Target, a MADF domain-containing protein from an arthropod: MDSWSEEKILCLINVYKIKTLLWDPKNENHFKKNLKEDAWREIADEMESTAEQCRKKIISLLASFRREKNKTKQGTSTGKGRDEVYCSLPMKRLGF

Starting design, an 83-residue minibinder: SSEENVEIALRLVRRRVGSGPRYEAAEKIIRRVAKALSDQDSEIQGIDLLLLASRGSRAAKSKDPKAARKAFEKVADKILKSQ

The site is a helical face of the target, where hydrophobic I13, Y16, W23, L61, L62 and F65 are bordered by charged E6, E7, K17, R66, E68 and K69. The binder covers the hydrophobic part mainly with I44, I47 and L50 of helix 3. Its helix 1 runs past the target's F65, E68 and K69, and its helix 4 reaches the target's E6 and E7. All structures and binding effects described here come from computational prediction, and none from the bench. Each mutant is built on the working design, the best so far, and compared with it.

The first mutant combines G46K and L50I in helix 3. G46 only grazes the target's F65, while L50 rests against target F65 and E68. Against the target, the pair makes for a far worse predicted binder. The model cannot place it reliably, so there are no new contacts to read. A plausible cause is that glycine leaves room for the target's F65 ring and a long, charged lysine does not.

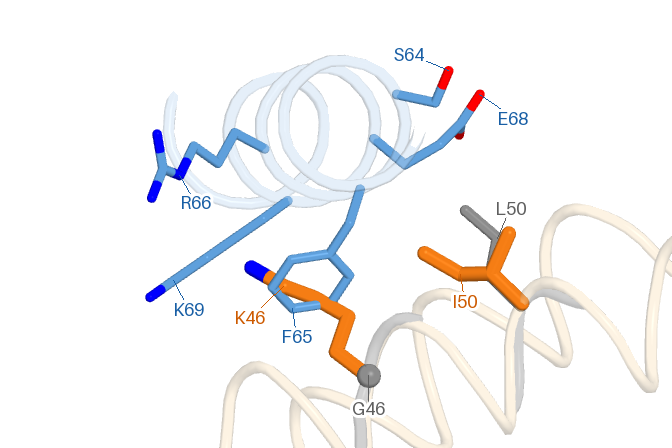
G46K and L50I laid onto the earlier pose near target F65 and E68, with old side chains gray, new ones orange and target residues blue. The close-ups each come from a single predicted structure, whose polar contacts are dashed; a bond that most other predictions lack is treated as absent in the text.

Next come I8T, Q40E and L50F. I8 lies against the target's F65, E68 and K69, loop residue Q40 brushes target K17, and L50 meets target F65 and E68. Predicted affinity after these swaps stands far below that of the working design. T8 keeps the same partners, E40 forms a salt bridge with target K17, and F50 extends to target S64. Binder L51 gains target I13, while binder N5 leaves target F65. These modest changes do not explain so large a drop.

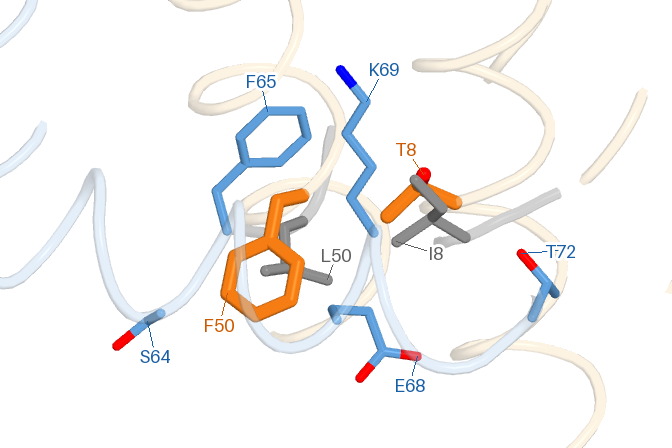
I8T and L50F beside target S64, F65, E68 and K69.

R15Y, R55Y and Q83W put aromatics at three polar positions. R15 pairs with the target's E68, though close to the like-charged target K71. R55 leans on target E6, and Q83 hydrogen-bonds to target K17. Modeling suggests that the binder loses much of its affinity. Y15 finds no lasting partner, W83 only skims target K17, and Y55 meets target L10 and hydrogen-bonds to target N14. The pose shifts, and binder K78 loses its bridge to target E6. The polar links given up probably outweigh what Y55 adds.

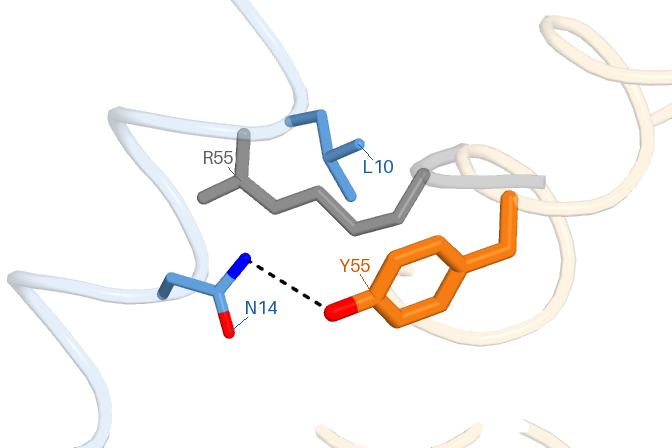
R55Y near target L10 and N14, with the old binder laid onto the new pose.

L50I, L51F and R55L all fall in helix 3. L50 sits on the target's F65 and E68, L51 is at the edge of contact with target I9, L10 and I13, and R55 lies against target E6. Judged against the working design, the set confers diminished predicted binding. I50 and L55 keep their partners and F51 settles against target E6, I9 and L10, but binder R11 loses its salt bridge to target E68. The larger ring may disturb the fit enough to affect helix 1.

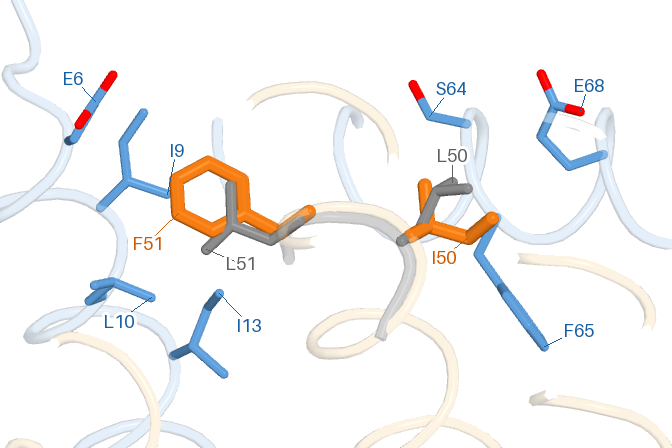
L51F and L50I with target E6, I9, L10, F65 and E68.

R15N and K78F each remove a positive charge. R15 forms a salt bridge with the target's E68, and K78 with target E6 and E7. With both swaps in place, the modeled binder underperforms the working design. N15 makes no stable contact, F78 lies against target E7 and L10, and binder R11 again parts from target E68. Binder S82 gains a hydrogen bond to target N14, but that seems a poor return for charge pairing lost at both acidic edges.

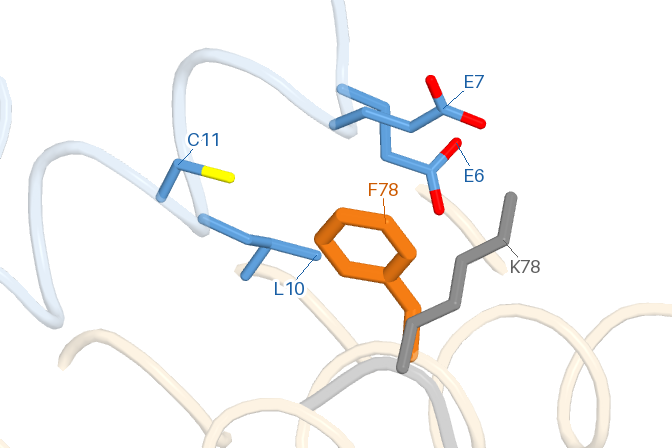
K78F beside target E6, E7 and L10.

N5A and G46Y both concern the target's F65, which N5 touches from helix 1 and G46 just approaches from helix 3. Introducing them is predicted to lower binding sharply, and no trustworthy complex emerges. N5A may contribute, but both mutants with a large residue at binder position 46 end this way, which points to a lack of room there.

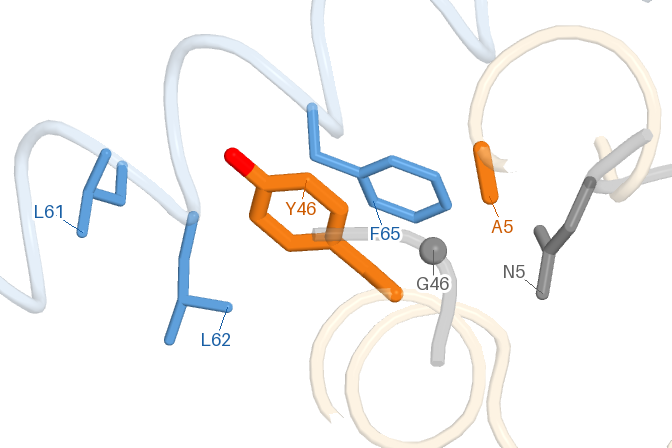
G46Y and N5A near target L61, L62 and F65.

The next mutant carries E4K, I47M and L51S. E4 lies against the target's K69, I47 nestles among target I13, L61 and L62, and L51 fringes target I9, L10 and I13. These swaps make for a much worse binder in the model. K4 hardly reaches target K69, M47 loses target L61, and S51 retains only a trace of contact with target L10. The K78 bridge to target E6 also goes. Charge repulsion at position 4 and thinner hydrophobic cover in the center could both be at work.

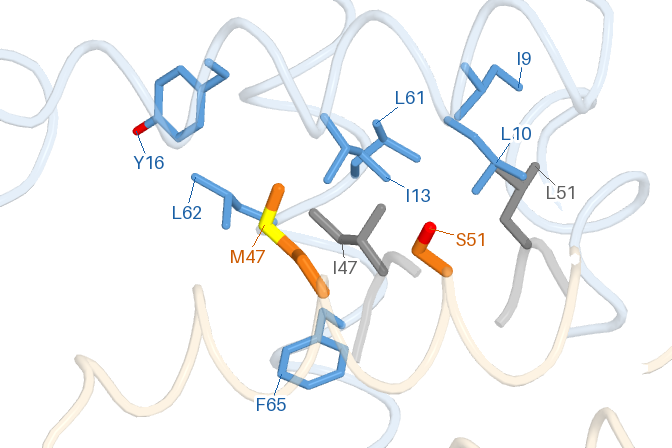
I47M and L51S facing target L10, I13, L61 and L62.

Q40Y, E43W and V75K enlarge three side chains. Q40 and V75 lightly touch the target's K17 and E6, respectively, while E43 lies along target L62 and F65 and pairs with target R66. Predicted affinity ends up below that of the working design. Y40 rests on target K17, W43 reaches target Y16, L62 and F65, and K75 bridges to target E6. Binder E4 gains a bridge to target K69, but those from binder positions 43, 11 and 78 to target R66, E68 and E6 disappear. Tryptophan may also crowd binder I47, which loses target L62.

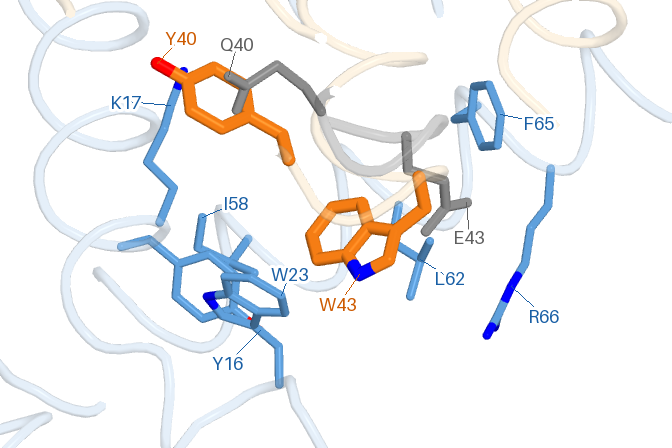
E43W and Q40Y with target Y16, K17, L62, F65 and R66.

Q40L and I47V change a residue that skims the target's K17 and one set among target I13, L61 and L62. Modeling suggests that the binder roughly retains its affinity. V47 keeps the same partners, so a smaller branched hydrophobe seems adequate. L40 meets target K17 and W23. New salt bridges from binder R55 and R58 to target E7 and E6 may offset the lost K78 bridge to target E6 and Q83 bond to target K17. A tie leaves the working design in place.

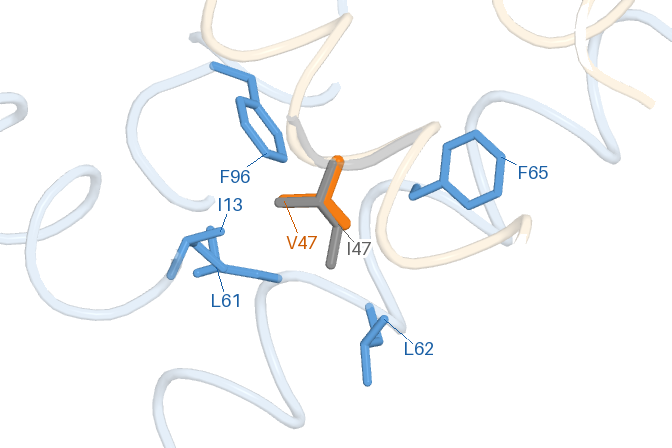
I47V among target I13, L61 and L62, with the old binder laid onto the new pose.

L50I now comes with K81E. L50 touches the target's F65 and E68, and K81 in helix 4 has no regular partner. Judged against the working design, the pair confers little change in predicted binding. I50 keeps both contacts and adds target F96, while E81 stays unengaged. Isoleucine therefore looks tolerable at 50, which makes G46K the likelier cause of the first mutant's collapse.

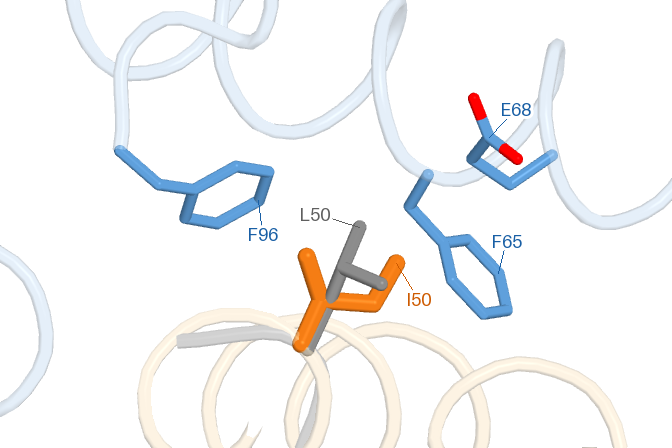
L50I near target F65, E68 and F96, with the old binder laid onto the new pose.

N5Y, R11N and E43D follow. N5 touches the target's F65, R11 holds target E68 by both side chain and backbone, and E43 spans target L62, F65 and R66. With these in place, the binder is predicted to fall short of the working design. Y5 stays on target F65, N11 hydrogen-bonds to target T72 in place of E68, and D43 keeps the bridge to target R66 but loses target L62. Contacts also reshuffle around target E6. Shorter side chains at 11 and 43 probably cannot do everything the long ones do.

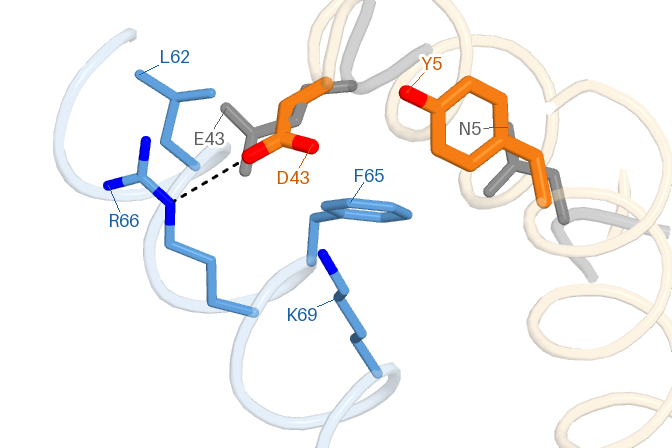
E43D and N5Y beside target L62, F65 and R66.

S42A and K61R are conservative swaps. S42 scarcely reaches the target's F65, and loop residue K61 has no lasting contact. Introducing them is expected to leave binding essentially intact. Neither new residue engages the target, which fits positions outside the interface proper.

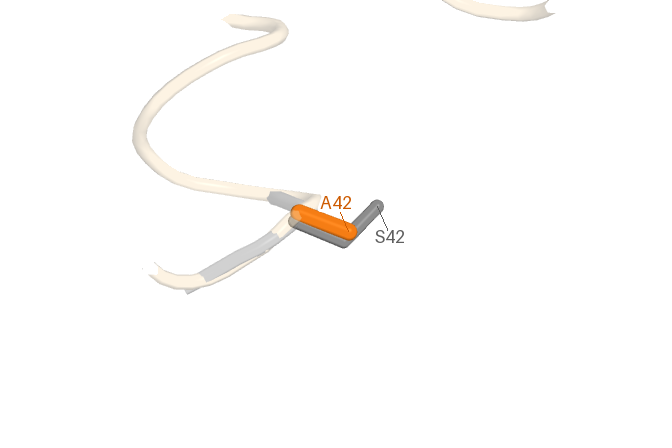
S42A, with no target residue close enough to be drawn.

Another mutant joins L50Y, L51A and V75R. L50 contacts the target's F65 and E68, L51 borders target I9, L10 and I13, and V75 grazes target E6. Together they make for a far weaker predicted binder. Y50 extends to target S64, A51 hardly reaches target L10 and I13, and R75 pairs with target E6 as binder K78 lets go of it. Binder I47 loses target L61, and binder N5 loses target F65. As with L51S, shrinking position 51 may leave hydrophobic surface uncovered. As with V75K, the new charge seems merely to displace K78.

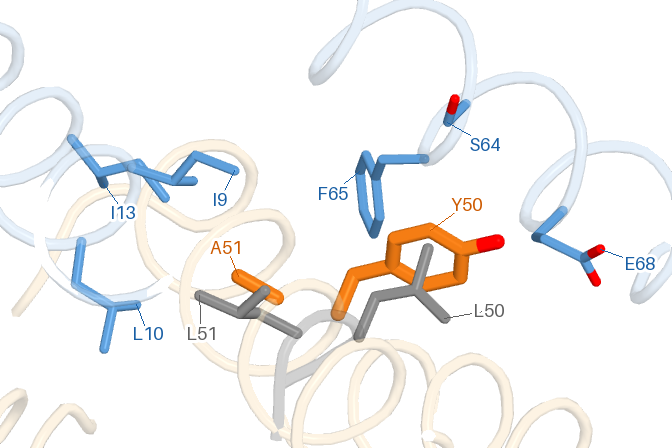
L50Y and L51A with target L10, I13, S64, F65 and E68.

I47K and K78R alter the residue lodged among the target's I13, L61 and L62 and the one bridging target E6 and E7. Computed affinity stands far below that of the working design, and the model finds no dependable binding arrangement. Arginine preserves the charge at 78, so the likelier cause is the cost of burying lysine in a hydrophobic patch.

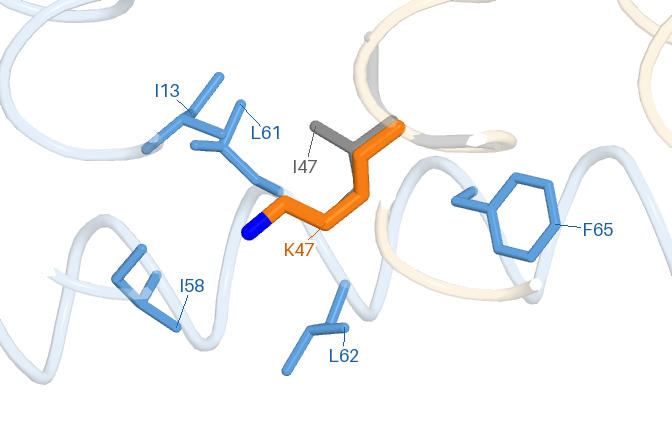
I47K laid onto the earlier pose among target I13, L61 and L62.

D48Y and L50F bring two aromatics to helix 3. D48 forms a salt bridge with the target's K17, and L50 lies on target F65 and E68. Modeling suggests that the binder gains affinity, and this mutant becomes the working design. Y48 gives up the bridge to cover target L10 and I13, while F50 adds target S64. Binder N5 and I47 loosen from target F65 and L61, respectively. Covering more hydrophobic surface may be worth more than an exposed charge pair. L50F has also appeared in a much weaker mutant, so Y48 is the more tempting explanation, but neither swap is tested alone.

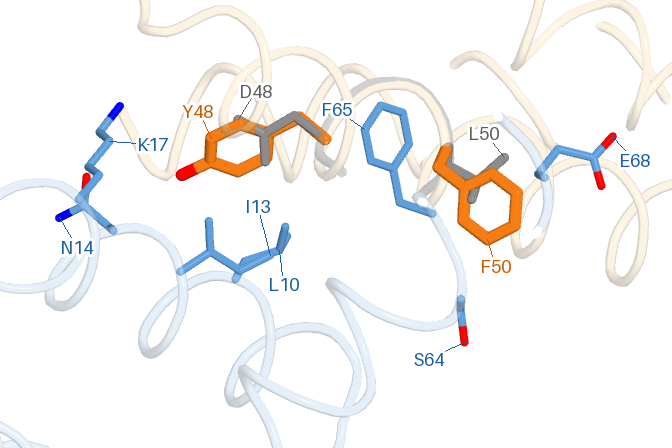
D48Y and L50F against target L10, I13, K17, S64, F65 and E68.

On this background come N5T and E43V. N5 now only brushes the target's F65, and E43 still lies along target L62 and F65 and pairs with target R66. Judged against the new working design, they confer diminished predicted binding. T5 closes on target F65, but V43 only skims target L62 and L94 and cannot pair with R66. Binder R11 also loses target E68 and K71. Glutamate seems to offer a combination of length and charge that tryptophan, aspartate and valine lack.

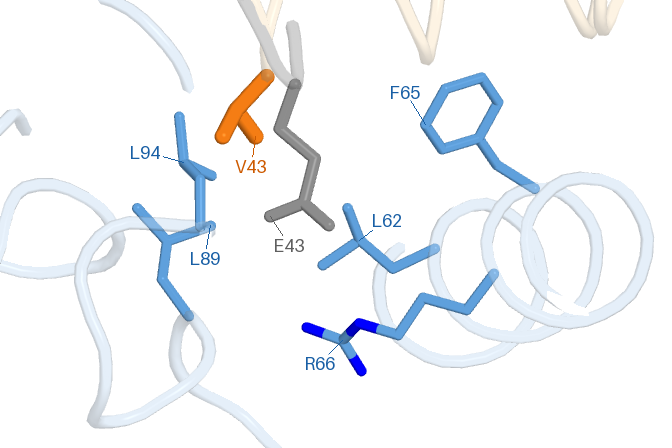
E43V near target L62, F65, R66 and L94.

I8T, Q40E and R55A also go onto the Y48/F50 design. I8 contacts the target's F65, E68 and K69, Q40 now hydrogen-bonds to target K17, and R55 rests on target E6. With these in place, the binder is predicted to outbind the working design, and it takes over that role. T8 and A55 keep their partners, and E40 forms a salt bridge with target K17. Binder E4 pairs with target K69 and binder N5 returns to target F65, though binder E43 leaves F65 and binder R11 loses its backbone bond to target E68.

I8T, Q40E and L50F fared very badly together earlier, so context matters. One reading is that E40 is useful once D48 no longer pairs with the target's K17, but R55A could equally be responsible.

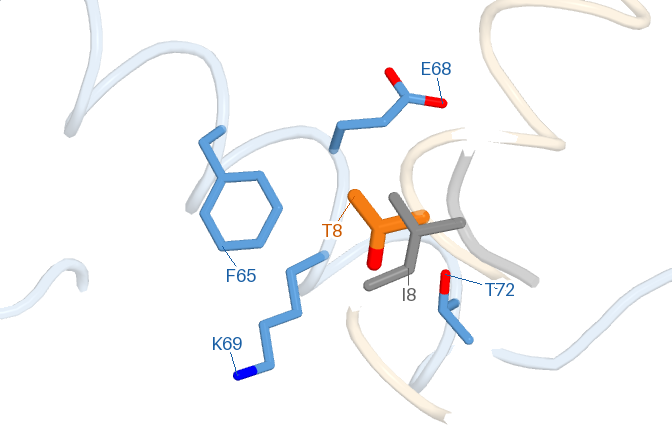
I8T beside target F65, E68, K69 and T72.

This mutant, carrying I8T, Q40E, D48Y, L50F and R55A, is the best overall. Its interface is modeled with confidence, and it is predicted to bind far better than the starting design.

Final design: SSEENVETALRLVRRRVGSGPRYEAAEKIIRRVAKALSDEDSEIQGIYLFLLASAGSRAAKSKDPKAARKAFEKVADKILKSQ

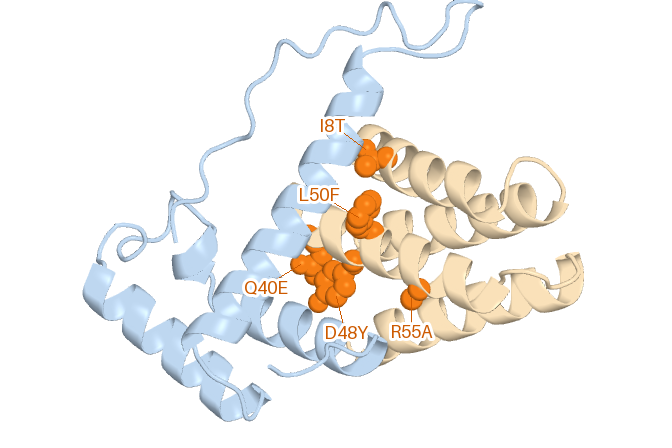
The final complex, with the target pale blue, the binder pale orange and side chains that differ from the start as orange spheres.

For this target, the predictions favor a hydrophobic center on binder helix 3. I44 covers the target's Y16 and W23, and a branched hydrophobe at 47, isoleucine or valine, fits among target I13, L61 and L62. Y48 and L51 cover the patch around target L10, and F50, in combination with Y48, lies on target F65. Binder position 46 is best left as glycine.

Around that center, they favor complementary charges: binder E4, E40 and E43 facing target K69, K17 and R66, binder R11 and R15 facing target E68, and binder K78 facing target E6 and E7. Binder positions 42, 61 and 81 appear tolerant.

They disfavor bulk at 46, charge at 47, very small residues or phenylalanine at 51, a second cation competing for target E6 from 75, and replacing E43 or breaking the R11 bridge to target E68. Every mutant changes several residues at once, so these preferences are inferences, and a swap is worth rechecking whenever its neighbors change.